Researcher: A glutamate on one of the target's helices stands out, with arginine, serine and leucine from the antibody's heavy CDR3 gathered around it. The target is an antibiotic biosynthesis monooxygenase from Gammaproteobacteria, and the binder is an Fv, numbered sequentially along each chain.

Target: MFIVTVVFEIKPEKLQNFMTEMLLQADNSLLLEPDCHQFDVCQETDEPNRVFLYEVYSNEPAFQVHLASEHFATFSAHTHEWINEKTVNTWLRS

Starting design: VH: QVQLQESGAEVMKPGASVKISCKATGYIFTAYYIEWMKQRPGGGLEYIGEIQIRTGTTYYNEKFKGKATFTADTSSNTAYMQLSSLTSEDSAVYYCARLSGLKDYWGQGTTLTVSS VL: DIELTQSPATLSVTPGDSVSLSCRASQSVDDFLHWYQQKSHEPPRLLIKYASTLASGIPSRFSGSGSGTDFTLSINSVETEDFGMYFCGQIYTISKTFGGGTKLEIK

Computed backbone of the complex, before any changes:
Amino acid sequence: MFIVTVVFEIKPEKLQNFMTEMLLQADNSLLLEPDCHQFDVCQETDEPNRVFLYEVYSNEPAFQVHLASEHFATFSAHTHEWINEKTVNTWLRS
Amino acid sequence: QVQLQESGAEVMKPGASVKISCKATGYIFTAYYIEWMKQRPGGGLEYIGEIQIRTGTTYYNEKFKGKATFTADTSSNTAYMQLSSLTSEDSAVYYCARLSGLKDYWGQGTTLTVSS
Amino acid sequence: DIELTQSPATLSVTPGDSVSLSCRASQSVDDFLHWYQQKSHEPPRLLIKYASTLASGIPSRFSGSGSGTDFTLSINSVETEDFGMYFCGQIYTISKTFGGGTKLEIK
């Protein structure tokens, strides 16, 4: 399994709008990508504008399909101005 | 494939309301937004706003707050835009669309004429 | 709102000419700018996405360039089916805006 983790720093005044978009994107990845197996959206306990994603794909090409999807493009277009920082890491599940 | 079919042309009097429909086929309706645009004769496009079908969450351009109201019926895969308190400034072609930045799908347009 | 200013308002050309259309934003939109073509009595058709990426099914004689505030749509060797209106639109903000258009017409 190919694992992707993302940490966002979101503008506090846009957090609720971001979470609405993020949850739609998570649902769309699970619904529309056969090779997306898990997509968790989490908020840091003491800093809710820090948002953490845990994503599970069959392999790295499956993640490339995700990055090329219409629903990812829509998410990016709606949210890009609300994001102060985005950090992406990739992992192989042992 | 993906198709958006709008309701037919409307002729209305000032002060009335009108409801334009947008029937979606060929895709999972709840996975996407429906967006609405206005185009006056000889003019450019104006963005009215959008509805996230899954949640019913709406965004309206400030210019159209109180003018436009978006709804959707997931049982019939149809989005609606209601325009209230019509004036001659509302005379235009109205489009529904599904815009992704990768591929765009547009309705055929609904012509609204408001005259006394 | 981000204002998009297109110039010129009208371009009169002969088929085979090469042309450039300008779109200027009142503030930076990075590369979040699309170009559309519109024929009479038809909805807009996406030509160029994200300033420079050709949309699916669009001929390679169309190209886009620019970022930030200044954008250009270029057509190499205009064909008769290319005459019509051209709009730029920004998707940088949720409150999307469009340019006033450039009419490409036969000389």

What else does the site offer?

Modeller: Besides that glutamate, E70, the target presents acidic E21, D27 and E81, hydrophobic L24, L31 and L32, and polar N28, H78 and H80. The structures, and whether a mutation strengthens, weakens or preserves binding, are computed rather than measured. I call antibody residues heavy or light; all others are the target's.

Researcher: What does F to K at light position 32 do?

Modeller: Light F32 rests against H80. The mutant ranks lower, so the starting design remains the current lead. The lysine finds no lasting partner, suggesting that a flexible, charged chain is a poor substitute for a ring against this histidine.

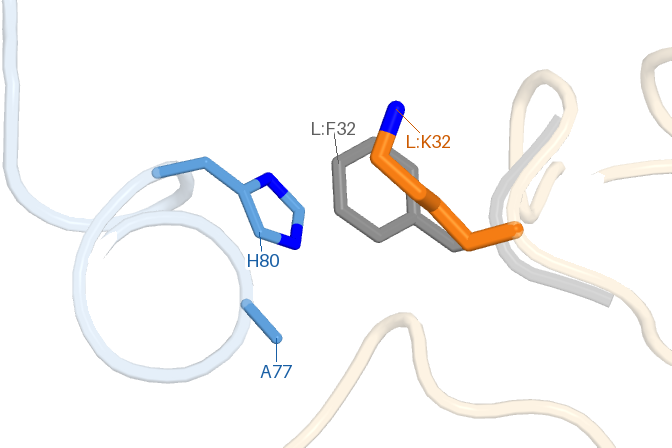
Light F to K at position 32 beside target A77 and H80, with the old side chain gray, the new orange and target residues blue. These views use one predicted model apiece and draw its polar contacts as dashes; the discussion ignores those that don't recur across predictions.

Researcher: How about Y to F at heavy position 32, T to L at heavy 57 and I to F at light 91?

Modeller: The originals make glancing contact: heavy Y32 with L32 and E70, heavy T57 with T20, and light I91 with A77 and H80. Predicted affinity rises, and all three mutations enter the current lead. Heavy F32 now sits against L32, and heavy K103 against E70, while heavy L57 and light F91 only brush T20 and A77, respectively. Losing the hydroxyl may suit the target's leucine, but no mutation can be credited alone.

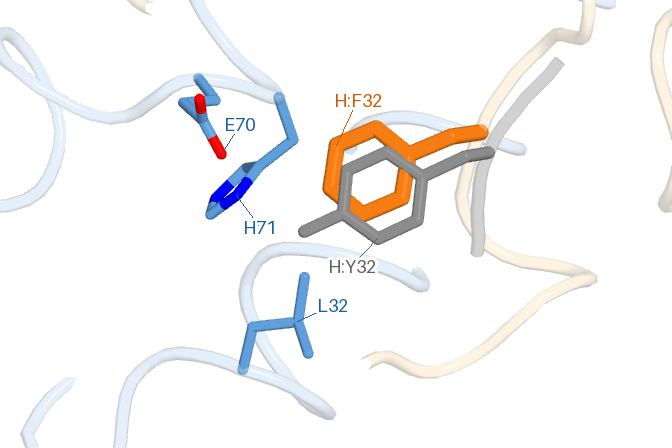
Heavy Y to F at position 32, with target L32, E70 and H71.

Researcher: And F to I at heavy position 32?

Modeller: That replaces the ring lying against target L32. Predicted binding is much weaker. The isoleucine holds no contact and the antibody shifts, separating heavy I28 from L31 and breaking the heavy A31 backbone hydrogen bond to N28, despite gains elsewhere. Hydrophobicity alone seems insufficient without the ring's shape and reach.

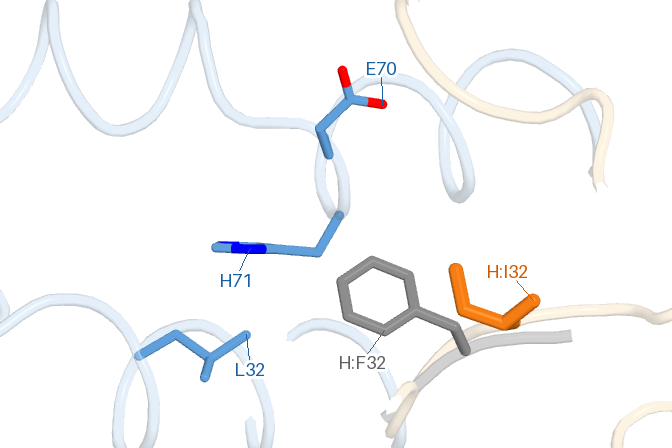
Heavy F to I at position 32, with target L32, E70 and H71.

Researcher: The next round combines Y to N at heavy position 33, S to Y at heavy 100 and F to L at light 91. What happens?

Modeller: Heavy Y33 hydrogen-bonds to E21 and lies against L24, T74 and H78; heavy S100 contacts E70, and light F91 grazes A77. The variant ranks far lower, with no reliable bound arrangement. Shrinking one central residue while enlarging another may spoil the fit, though their effects cannot be separated.

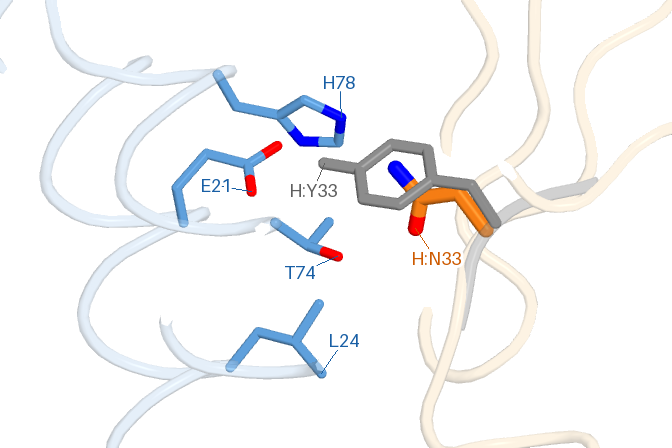
Heavy Y to N at position 33, with target E21, L24, T74 and H78.

Researcher: What about Y to F at heavy position 33, Y to I at heavy 105 and F to R at light 32?

Modeller: Heavy Y33 bonds to E21, heavy Y105 skims E70, and light F32 meets A77 and H80 in the current lead. The combination is predicted to be severely damaging, and its placement is uncertain. Phenylalanine lacks the hydroxyl for E21, but either accompanying mutation could also be responsible.

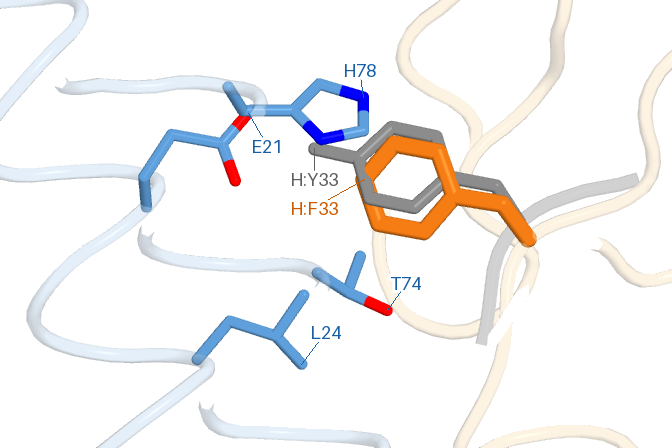
Heavy Y to F at position 33, overlaid on the earlier design's pose, with target E21, L24, T74 and H78.

Researcher: How does S to K at heavy position 100 fare?

Modeller: The serine sits against E70. Predicted affinity falls sharply, and no dependable pose emerges. Lysine might seem a natural partner for glutamate, but there is probably too little room here for its length.

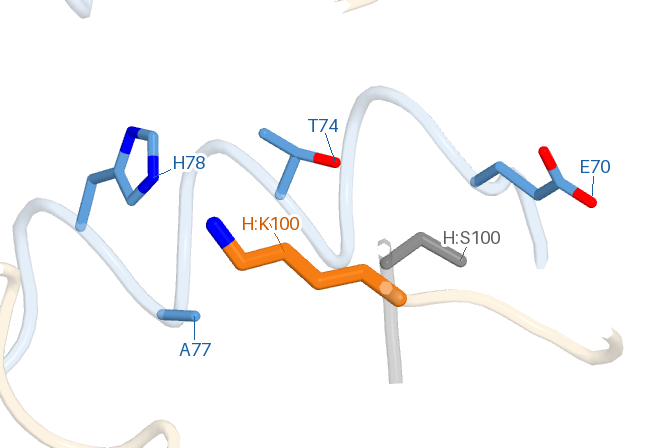
Heavy S to K at position 100, with target E70, T74, A77 and H78.

Researcher: And A to H at heavy position 31, R to N at heavy 98 and Y to S at light 92?

Modeller: The heavy A31 backbone bonds to N28, heavy R98 forms a salt bridge with E70, and light Y92 holds H80 through packing and a backbone hydrogen bond. This variant is far inferior by the score and cannot be placed confidently. Added bulk, lost charge or lost aromatic surface could each contribute.

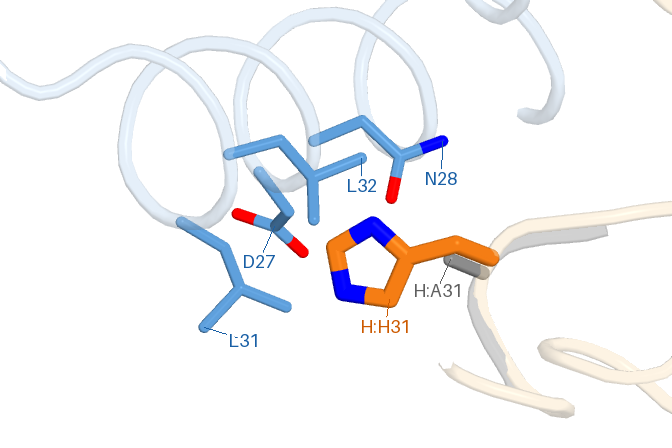
Heavy A to H at position 31, overlaid on the earlier design's pose, with target D27, N28, L31 and L32.

Researcher: What comes of T to L at light position 93?

Modeller: The threonine only grazes E81. The mutant ranks far lower. Leucine grazes E81 too, so the contacts do not explain the drop.

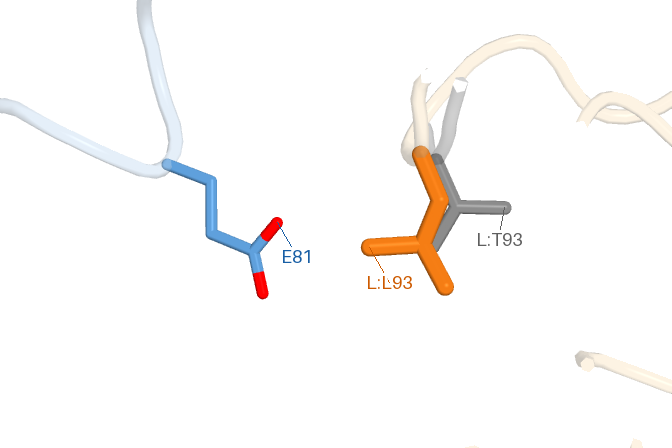
Light T to L at position 93, with target E81.

Researcher: What about R to E at heavy position 54?

Modeller: The arginine lies along L24 and makes a salt bridge with D27. Predicted binding becomes much weaker, with no trustworthy pose. Reversing the charge probably turns attraction to D27 into repulsion.

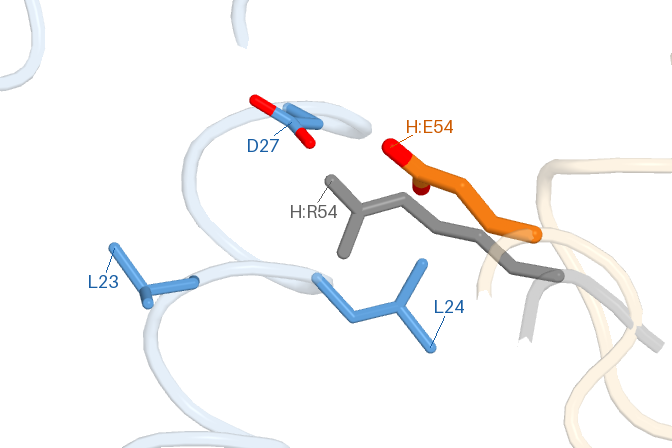
Heavy R to E at position 54, with target L23, L24 and D27.

Researcher: And Y to L at heavy position 105?

Modeller: The tyrosine has marginal contact with E70. Predicted affinity falls steeply. Leucine keeps no contact, and heavy S100 and heavy K103 both lose their packing against E70, the serine meeting T74 instead. The ring may support the loop that faces the glutamate.

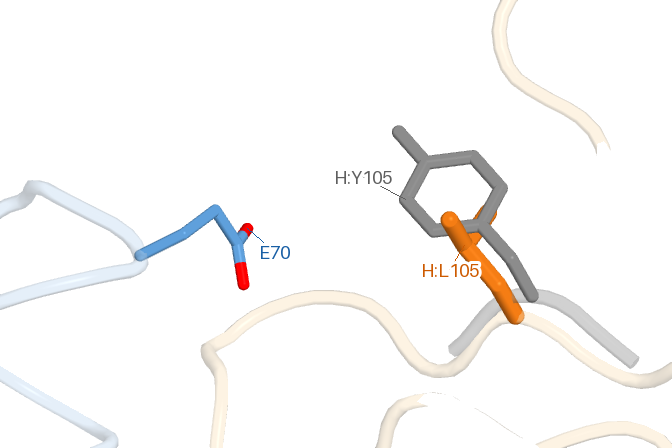
Heavy Y to L at position 105, with target E70.

Researcher: How does T to A at light position 93 compare?

Modeller: Again the threonine starts at the edge of E81. The mutation is predicted to be tolerated, ranking about level, and is not carried forward. Alanine keeps that faint contact. Taken with the leucine result, this suggests that small size matters more here than the hydroxyl.

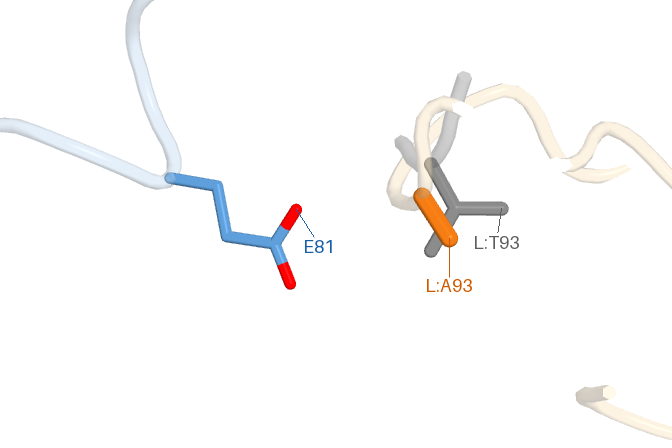
Light T to A at position 93, with target E81.

Researcher: What does A to G at heavy position 31 do?

Modeller: The alanine bonds to N28 through its backbone. Glycine is inferior by the score. That bond survives, while heavy CDR3 trades some packing against E70 for backbone hydrogen bonds. The missing methyl group may leave heavy CDR1 too flexible.

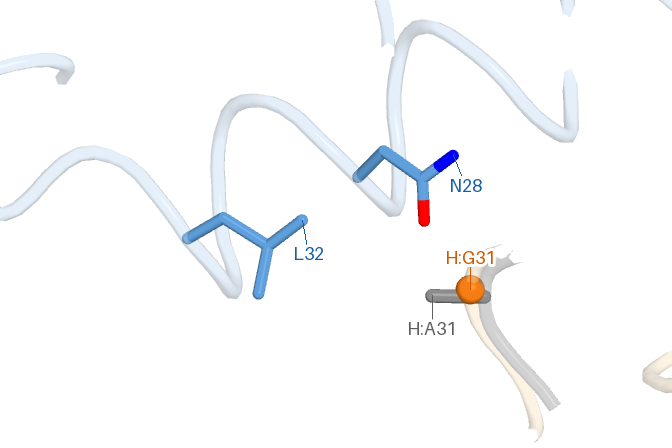
Heavy A to G at position 31, with target N28 and L32.

Researcher: And L to I at heavy position 99?

Modeller: The leucine just reaches T74. Predicted binding is essentially unchanged, and the current lead stays. Isoleucine has no stable target contact. Heavy L102 gains a backbone bond to E70, perhaps offsetting the loss of the heavy R98 salt bridge and of packing by heavy F32 and heavy S100.

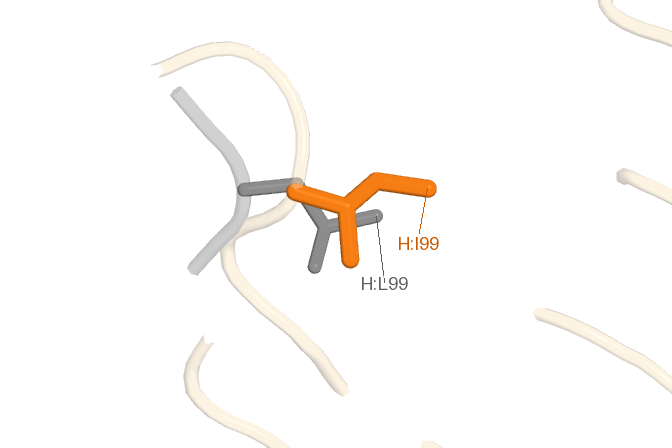
Heavy L to I at position 99, with no target residue near enough to draw.

Researcher: This round has Y to R at heavy position 33, K to S at heavy 103 and Y to R at light 92. How does it rank?

Modeller: Beforehand, heavy Y33 engages E21, L24, T74 and H78, heavy K103 touches E70, and light Y92 holds H80. The variant ranks lower. Heavy R33 forms a salt bridge with E21 and bonds to H78, heavy S103 bonds to E70, and light R92 pairs with E81. However, the tyrosines' contacts with L24, T74 and H80 go, and heavy F32 leaves L32. The new charge pairs apparently do not repay the lost packing.

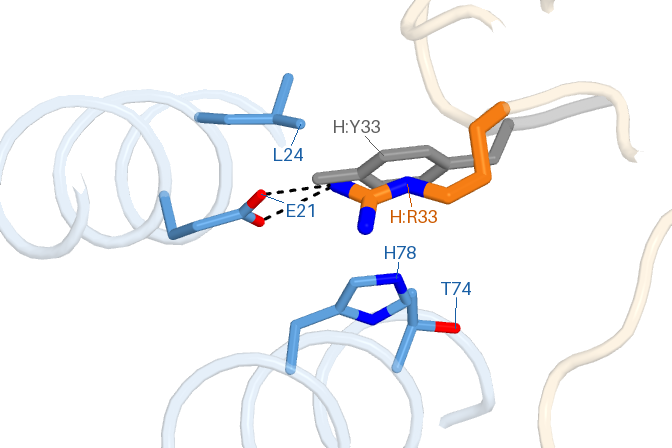
Heavy Y to R at position 33, with target E21, L24, T74 and H78.

Researcher: What about A to H at heavy position 31 by itself?

Modeller: This is the alanine whose backbone meets N28. The mutation is predicted to be highly damaging even alone, leaving the pose unresolved. With glycine also unfavorable, the position seems to need a side chain, but one small enough to let the backbone approach.

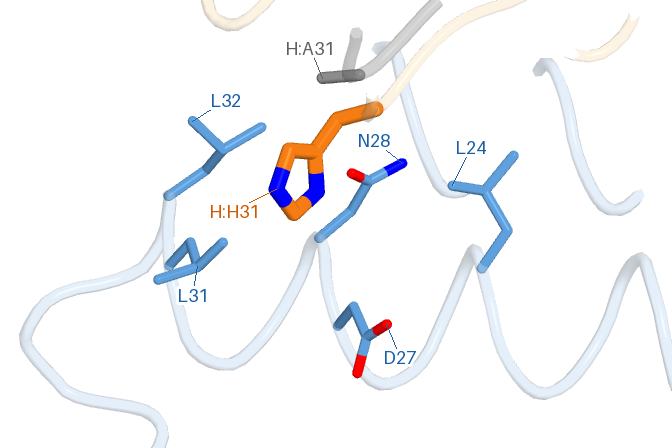
Heavy A to H at position 31, with target L24, D27, N28, L31 and L32.

Researcher: And S to T at heavy position 100?

Modeller: The serine rests against E70. Predicted binding is stronger, and the mutation joins the current lead. Threonine both packs against E70 and hydrogen-bonds to it, while heavy L57 settles onto T20. Its extra methyl may orient the hydroxyl without demanding the room that lysine or tyrosine would.

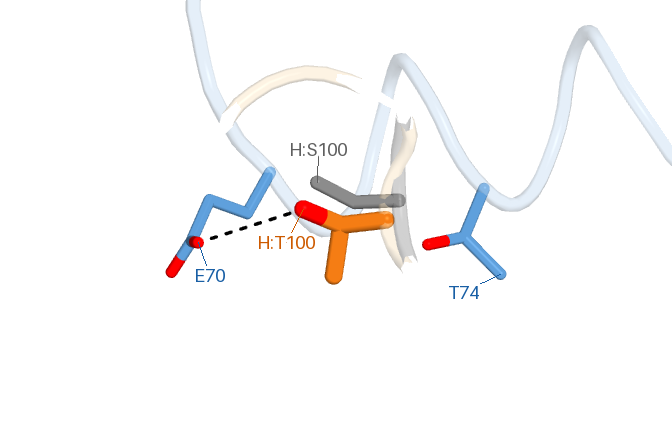
Heavy S to T at position 100, with target E70 and T74.

Researcher: What follows from Y to H at heavy position 33, Q to K at heavy 52 and F to T at light 32?

Modeller: In the current lead, heavy Y33 contacts E21, T74 and H78, heavy Q52 meets L24, and light F32 meets H80. Predicted affinity falls a long way, and the bound geometry is uncertain. Reduced aromatic surface and a charge beside L24 are plausible causes, neither isolated here.

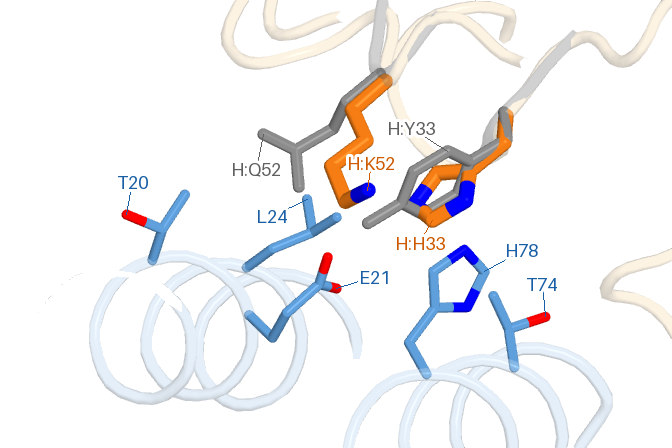
Heavy Y to H at position 33 and Q to K at 52, overlaid on the earlier design's pose, with target T20, E21, L24, T74 and H78.

Researcher: How about I to P at heavy position 53?

Modeller: The isoleucine has no persistent contact with the target. The mutant ranks far higher and becomes the current lead. Proline makes no such contact either, but heavy Y59 gains a hydrogen bond to E21, heavy Y33 packs against E21, and heavy I28 reaches L32. Some packing against T74, H78 and L24 is lost. Proline restricts the backbone, so it may hold heavy CDR2 in a shape that suits the site.

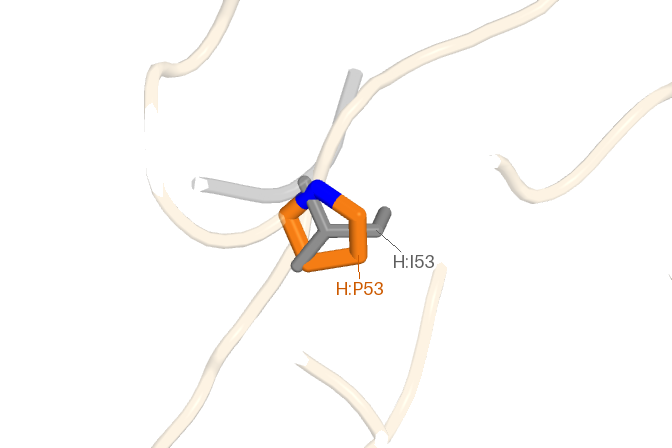
Heavy I to P at position 53, with no target residue near enough to draw.

Researcher: Which design is best overall?

Modeller: The one carrying heavy F32, P53, L57 and T100 with light F91. It ranks far above the start, and its interface is predicted with confidence.

Final design: VH: QVQLQESGAEVMKPGASVKISCKATGYIFTAFYIEWMKQRPGGGLEYIGEIQPRTGLTYYNEKFKGKATFTADTSSNTAYMQLSSLTSEDSAVYYCARLTGLKDYWGQGTTLTVSS VL: DIELTQSPATLSVTPGDSVSLSCRASQSVDDFLHWYQQKSHEPPRLLIKYASTLASGIPSRFSGSGSGTDFTLSINSVETEDFGMYFCGQFYTISKTFGGGTKLEIK

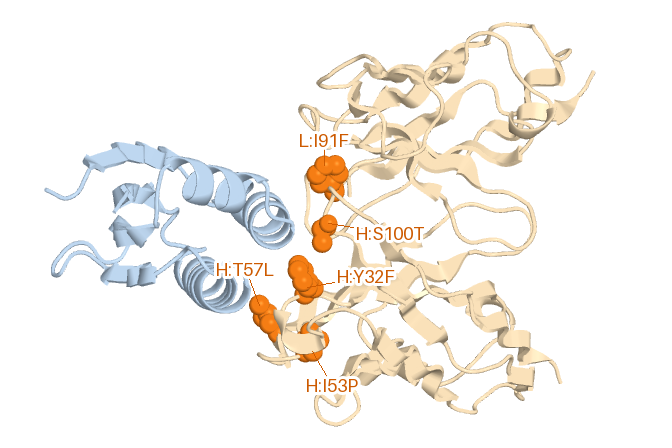
The whole final complex, with the target pale blue, the binder pale orange and side chains that differ from the start as orange spheres.

Researcher: So what does this target want from a binder?

Modeller: The predictions favor well-fitted polar partners for its acids: a compact threonine at heavy 100 alongside heavy R98 and K103 for E70, arginine at heavy 54 for D27, and tyrosines at heavy 33 and 59 for E21. They also favor aromatic packing, with heavy F32 against L32, heavy Y33 against H78, and light F32 and Y92 against H80. Behind those contacts, they prefer proline at heavy 53 and tyrosine at heavy 105, probably for loop shape.

They favor keeping alanine at heavy 31 and a small residue at light 93. What they warn against is bulk at those positions or at heavy 100, an acid facing D27, and exchanging interface rings for aliphatic or charged side chains, even where a salt bridge results.